A phenylalanine on one strand of the FeS cluster biogenesis domain-containing protein from Candidatus Lambdaproteobacteria marks our site, a hydrophobic patch bordered by charged residues. Facing it is a 63-residue minibinder with two helices. Every structure and binding effect here is a computational prediction, and nothing is measured in the lab.

Target sequence: MFVITQRAAEQFLAALQEMPEEGLALRIFARRAEKGMAYNMGFDKAQAGDLEYQISGINVVVDPETDHNVTDMMIDFGQLDGAEQFIFANPQDQDPETCGSTAGSSSCGSGCTCG

Starting binder: NRRRRVIRVYLRNLESGARMYDEMIRRAAGRGDEEEIRRIMRMFLYFVRLQIIVLIRILRRLQ

The two are predicted to dock like this:
């Protein structure tokens, strides 16, 4: 239920070929933090209780808490913060909300009376 | 320049990941779970290796 783009998958696959151990899966962690989500990734063997997926040719494992947090997420690889890197685009992460002020959001029109 | 910015970003990524793995290790140590500590350390080494592999590939393209 989440996506890894072709660009991201290529990076993971290339890295897996350089690992000293075979049979590794991509392990994703996503945990709520004070502002949004904190993500991490690593390589590990599946553990009892993991949810297992195969996405874009990558075996992926997540624990049940992370599984809830990554629904509809996308892992991409591209420019972010001045460098190419992995990007976690997750609808649950931030909430961008609304720029609207209270009752007048539609009267704002251009949307940014955020204040 | 771009090379310095990329390196700085990846150092930040490594530091952030190290904090997360350190927290996981501290919890496992509090439970006395030696096997889990070893597993977390192995995952951290793989995370670091991933970041370095990607960083080197980027720097080669920017040279």
């Amino acid at each position: 239920m989440f996506v890894i783009t072709q660009r991201a998958a290529e990076q993971f696959l290339a890295a897996l070929q350089e690992m000293p151990e075979e049979g590794l899966a991509l392990r994703i962690f996503a945990r709520r933090a004070e502002k949004g989500m904190a993500y991490n990734m690593g390589f590990d063997k599946a553990q009892a209780g993991d949810l297992e997926y195969q996405i874009s040719g990558i075996n992926v494992v997540v624990d049940p808490e992370t599984d809830h947090n990554v629904t509809d997420m996308m892992i991409d690889f591209g420019q972010l913060d001045g460098a190419e890197q992995f990007i976690f685009a997750n609808p649950q992460d931030q909430d961008p909300e609304t720029c609207g002020s209270t009752a007048g959001s539609s009267s704002c029109g251009s949307g940014c009376t955020c204040g | 320049n771009r090379r310095r910015r990329v390196i700085r970003v990846y150092l930040r990524n490594l530091e952030s990941g190290a904090r997360m793995y350190d927290e996981m290790i501290r919890r496992a140590a509090g439970r006395g779970d030696e096997e889990e500590i070893r597993r977390i350390m192995r995952m951290f080494l793989y995370f670091v290796r991933l970041q370095i592999i990607v960083l080197i590939r980027i720097l080669r393209r920017l040279q």

That phenylalanine is the target's F43. Each round edits the current lead, the best binder so far, and is compared with it.

## Round 1: position 20

The binder's M20, on helix 1, rests against target A38, Y39 and N40. Does M20->Q strengthen predicted binding?

Result: Yes, predicted binding strengthens, and this becomes the current lead. Q20 hydrogen-bonds to target N40 and the Y39 backbone. An amide probably suits this strand because it pairs with polar groups that methionine only covers.

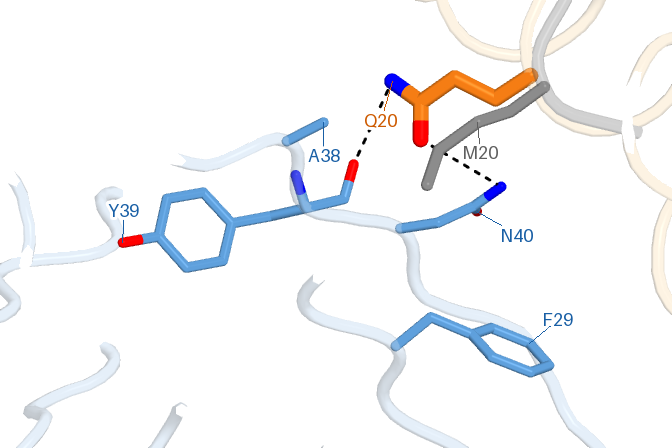
M20->Q near target F29, A38, Y39 and N40, with the old side chain gray, the new one orange and target residues blue. Only one of the repeated predictions is pictured each time, with dashes for its possible hydrogen bonds; the text counts only contacts that most of the models share.

## Round 2: positions 5, 20 and 57

Binder R5 touches target G82, Q20 bonds to Y39 and N40, and R57 grazes Q11 and A14. Would ordering R5->Y + Q20->K + R57->M give us a better binder?

Result: No, it is predicted to be far worse. The binder shifts, and K20 has no stable partner. Y5 bonds to the target's D81 backbone and M57 meets A14 and A15, but binder Y21 loses its bond to the target's M41 backbone. Losing the strand bonds may be the main cost, though the edits aren't tested separately.

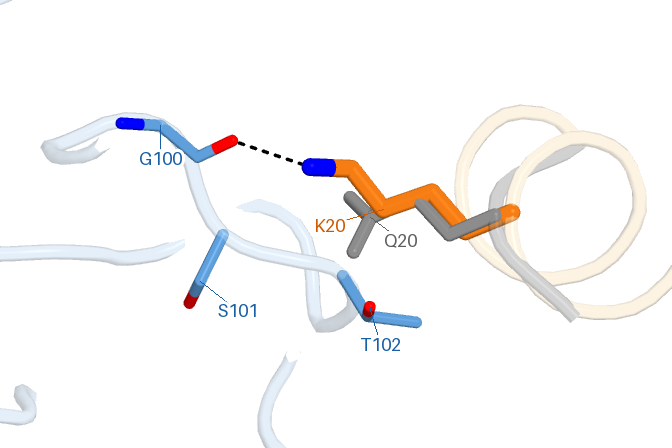
Q20->K with target G100, S101 and T102, the old binder overlaid on the new pose.

## Round 3: positions 13, 20 and 37

Binder N13 hydrogen-bonds to target Q85, Q20 holds Y39 and N40, and I37 makes no lasting contact. Does N13->Q + Q20->M + I37->V leave binding intact?

Result: Yes, predicted binding is essentially untouched, and the current lead stays. Q13 keeps the bond to target Q85, M20 regains its original packing, and V37 remains unengaged. Undoing round 1 costs nothing apparent here, so the other edits may compensate, or glutamine's advantage may depend on context.

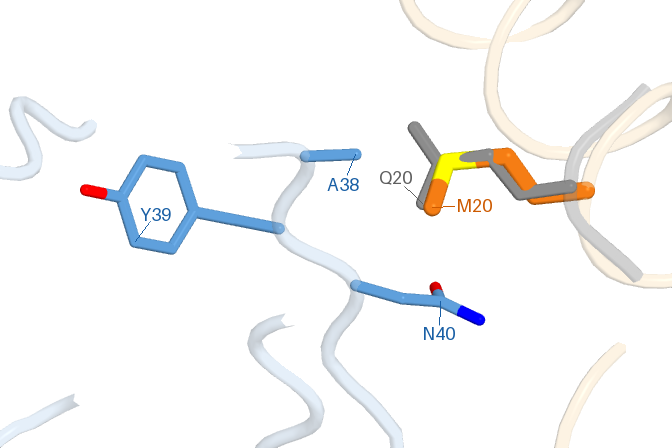
Q20->M beside target A38, Y39 and N40.

## Round 4: positions 16 and 58

Binder S16 has no regular partner, while I58, on helix 2, leans on target E84. Any binding penalty from S16->R + I58->V?

Result: None; it's a predicted bonus, and both edits join the current lead. V58 reaches target F77 as well as E84, and binder R57 settles against A14. The smaller valine may fit better, though R16 could contribute even without a steady contact.

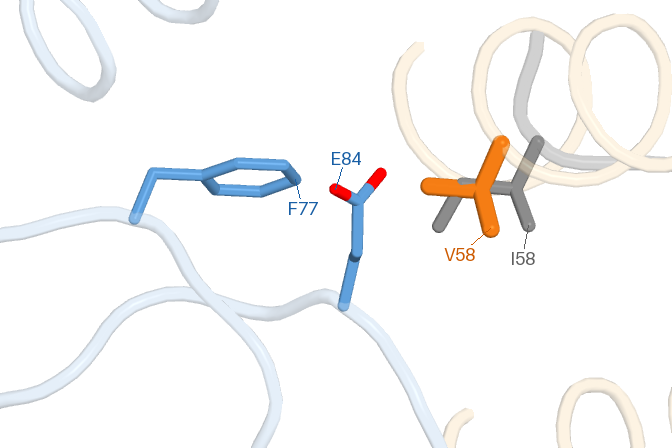
I58->V with target F77 and E84.

## Round 5: positions 9, 10 and 39

Binder V9 touches target A83, and Y10 bonds to the E84 backbone while lying against Q85. Binder R39 forms a salt bridge with target D44 and touches Q47. Is binding better after V9->N + Y10->W + R39->S, or not?

Result: Not. It's predicted to be far worse. The binder can't be placed reliably, so there are no new contacts to read. Removing a hydrophobic contact, a hydroxyl and a salt bridge together is plausibly too much.

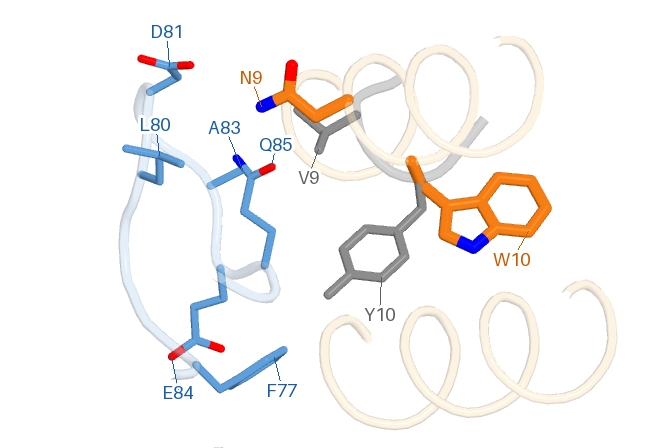
V9->N + Y10->W with target F77, L80, D81, A83, E84 and Q85.

## Round 6: positions 16, 39 and 43

Binder R16 is unengaged, R39 pairs with target D44, and M43 lies against F29 and D44. Does R16->Y + R39->W + M43->E strengthen binding?

Result: No, computed binding gets far weaker. Y16 finds the target's tail at G111, C112 and T113, but W39 keeps only Q47, and E43 puts a negative charge beside D44. Binder Q20 and Y21 also lose their bonds to the target backbone. Repulsion at target D44 is a likely contributor, even though binder R42 now pairs with it.

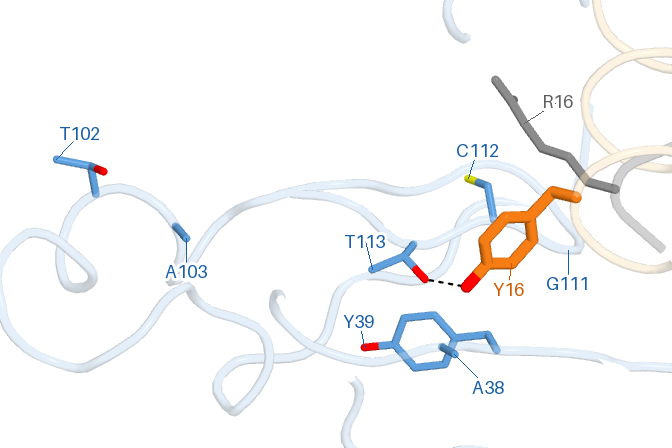
R16->Y with target A38, Y39, T102, A103, G111, C112 and T113.

## Round 7: positions 5, 24 and 46

Binder R5 now pairs with target D81, and M24 touches F29. Binder Y46 nestles among target M19, P20, L24 and F43 and hydrogen-bonds to E21. Would ordering R5->K + M24->W + Y46->H give us a better binder?

Result: No, the prediction is a far worse one. In a shifted pose, H46 sits by target G42, F43 and D44, K5 disengages, and W24 meets F29 and R31. Binder Q20 and Y21 again let go of the target backbone. Histidine may be too small and polar to replace the tyrosine, though either other edit could share the blame.

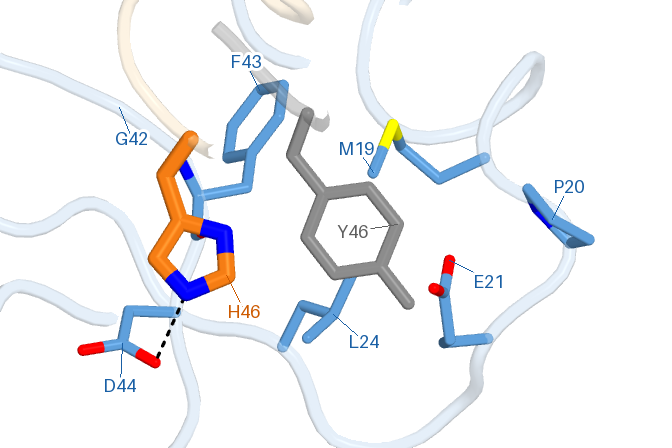
Y46->H among target M19, P20, E21, L24, G42, F43 and D44.

## Round 8: positions 24, 49 and 53

Binder M24 touches target F29, R49 lies along M19 and P20, and I53 meets A15 and E18. Does M24->L + R49->M + I53->V leave binding intact?

Result: Yes, modelled binding is about the same, and the edits aren't kept. Each new side chain retains its predecessor's partners, suggesting that these positions mainly supply nonpolar surface, which arginine's long stem can also provide.

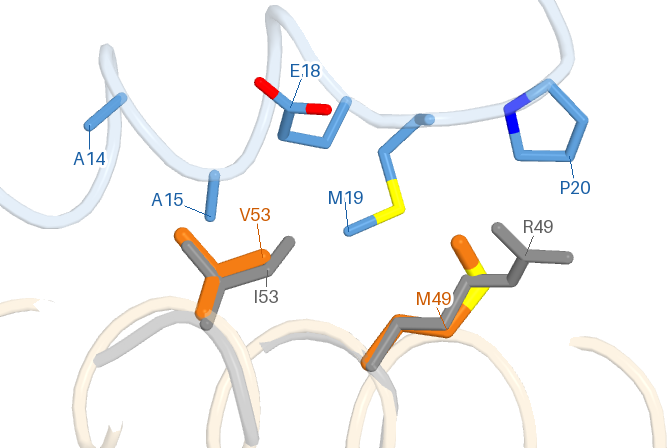
R49->M + I53->V with target A14, A15, E18, M19 and P20.

## Round 9: positions 9 and 54

Binder V9 sits on target A83, and V54 against F77 and F86. Any binding penalty from V9->N + V54->H?

Result: Yes, a large predicted penalty, with no trustworthy placement of the binder. Both edits put polar groups against nonpolar surface, and histidine may also crowd the phenylalanines. V9->N appears in round 5 too, but never alone, so its share is uncertain.

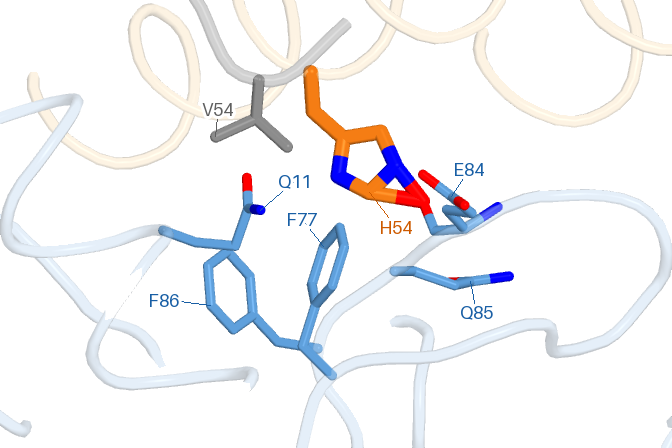
V54->H with target Q11, F77, E84, Q85 and F86.

## Round 10: positions 12 and 50

Binder R12 forms a salt bridge with target D81, and L50 sits among the target's F12, M41, F43 and F86. Is binding better after R12->Q + L50->H, or not?

Result: Not. Predicted binding is worse. Q12 loses target D81, while H50 stays among the phenylalanines and trades target M41 for A15. Burying a polar ring probably costs something, as may the lost salt bridge.

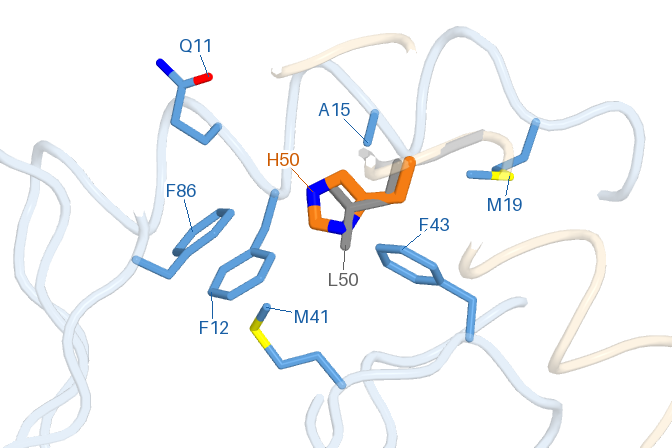
L50->H among target Q11, F12, A15, M19, M41, F43 and F86.

## Round 11: position 23

Binder E23 makes a salt bridge with target R31. Does E23->D strengthen binding?

Result: No, predicted binding stays about the same, so E23 remains. The shorter aspartate no longer holds target R31. That bridge seems to add little, as is common for charge pairs exposed to water.

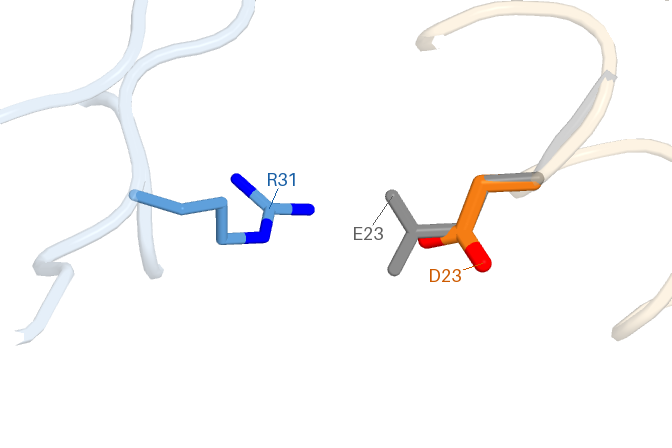
E23->D with target R31.

## Round 12: positions 5, 39 and 49

Binder R5 pairs with target D81, R39 pairs with D44, and R49 covers M19 and P20. Would ordering R5->M + R39->M + R49->A give us a better binder?

Result: No, a far worse one is expected. M5 keeps only target G82, M39 just brushes D44 and Q47, and A49 keeps only M19. Stripping positive charge from an acidic site is a plausible cause. Since round 8 loses the R5 bridge harmlessly, R39 or the bulk at position 49 may matter more.

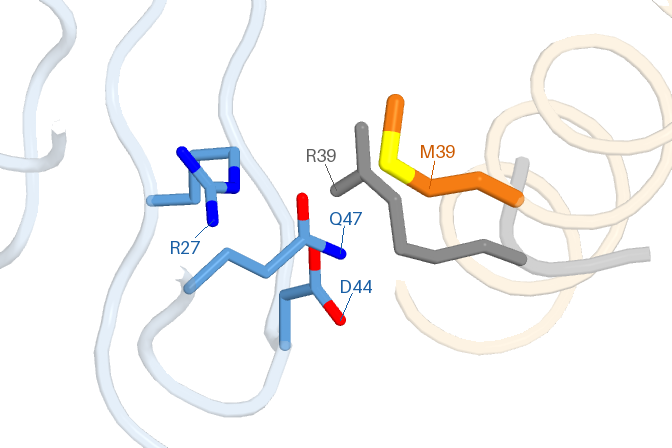
R39->M with target R27, D44 and Q47.

## Round 13: positions 13, 41 and 53

Binder N13 bonds to target Q85, and I53 touches A15 and E18. The binder's own M41 has no steady target partner. Does N13->L + M41->R + I53->V leave binding intact?

Result: Yes, and predicted binding improves, so all three edits enter the current lead. L13 rests against target Q85, V53 keeps the same partners, and binder L50 gains A15. R41 stays unengaged. The contacts don't clearly explain the gain, since I53->V and that added L50 contact also occur in the neutral round 8.

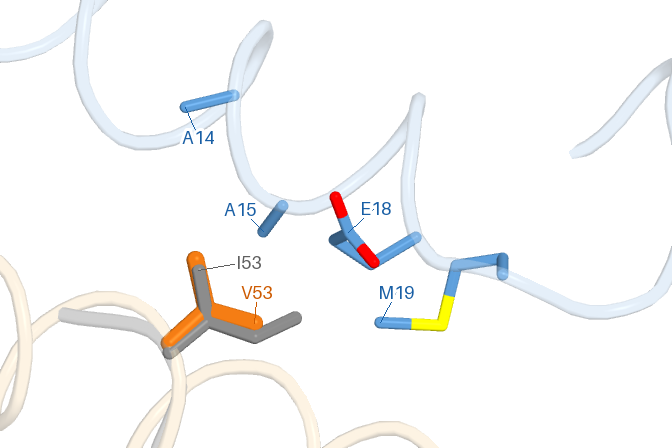
I53->V with target A14, A15, E18 and M19.

## Round 14: position 44

Binder F44 makes no persistent contact with the target. Any binding penalty from F44->L?

Result: None predicted, and no bonus either, so F44 stays. L44 doesn't engage the target, which probably explains the indifference.

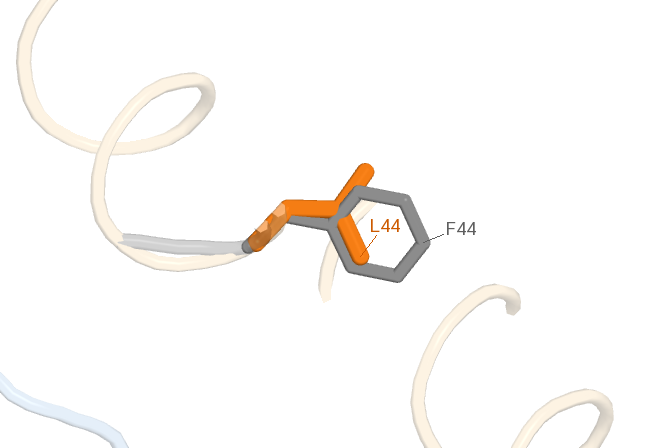
F44->L, with no target residue near enough to draw.

## Round 15: positions 21, 42 and 46

Binder Y21 touches target N40 and bonds to the target's M41 backbone, while R42 grazes E21. Binder Y46 bonds to target E21 amid M19, P20, L24 and F43. Is binding better after Y21->R + R42->H + Y46->F, or not?

Result: Not. It's computed to be far worse. The binder moves, R21 and H42 find no stable partners, and F46 lands on target G42 and D44. As in round 7, position 46 leaves the loop, hinting that tyrosine's hydroxyl helps anchor it there. Losing Y21 could matter just as much.

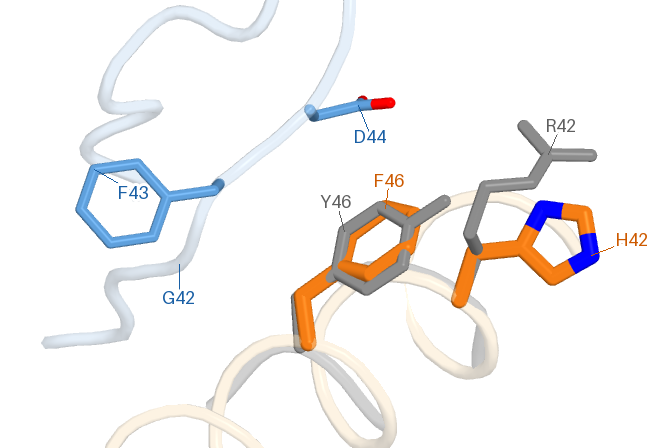
Y46->F + R42->H with target G42, F43 and D44, the old binder overlaid on the new pose.

## Round 16: position 61

Binder R61 forms a salt bridge with target E84. Does R61->K strengthen binding?

Result: No, predicted binding stays about the same, and R61 is retained. K61 makes the same bridge, so either positive side chain appears to serve.

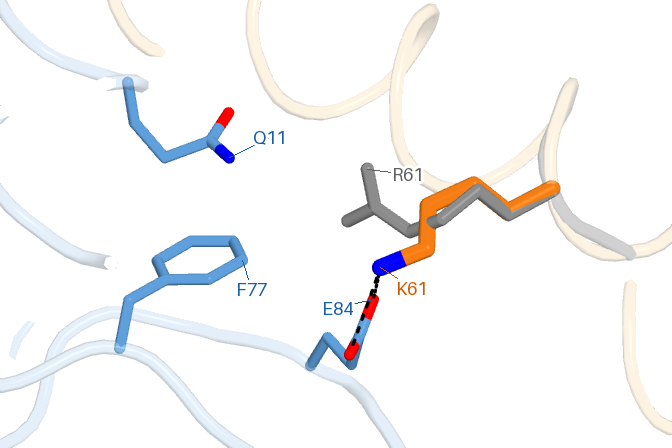
R61->K with target Q11, F77 and E84.

## What this target wants

The best design is the current lead from round 13, carrying N13->L + S16->R + M20->Q + M41->R + I53->V + I58->V. It is predicted to bind far better than the start, with a confidently modelled interface.

Final binder: NRRRRVIRVYLRLLERGARQYDEMIRRAAGRGDEEEIRRIRRMFLYFVRLQIVVLIRVLRRLQ

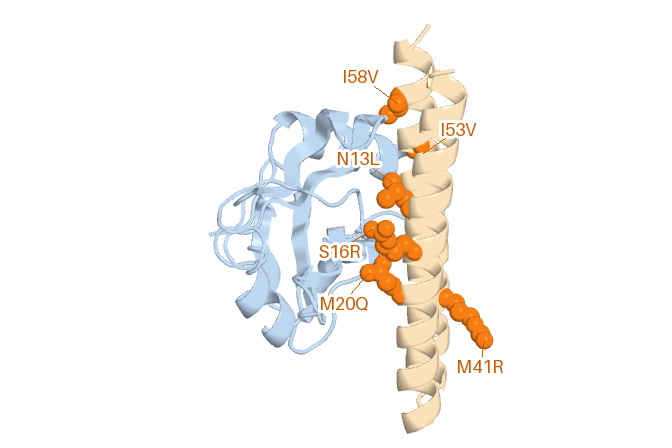
The final complex, with the target pale blue, the binder pale orange and side chains that differ from the start as orange spheres.

The predictions favor a hydrophobic face on helix 2. Binder L50 sits among target F12, A15, M41, F43 and F86, V53 meets A15 and E18, and V54 and V58 cover F77. Binder Y46 bridges target F43 and the loop around E21. On helix 1, they favor hydrogen-bonding side chains that reach the target's backbone: Q20 to Y39, Y21 to M41 and Y10 to E84, with the small, nonpolar V9 against A83. At the rim, they favor binder R39 opposite target D44, and arginine or lysine at 61 opposite E84.

Conservative edits at binder positions 23, 24, 44 and 61 look tolerable. The predictions argue against polar residues at 9, 50 and 54, replacing the interface tyrosines, removing R39, or placing an acid beside target D44. Those warnings all come from combined edits, and M20->Q is the only gain traced to a single change.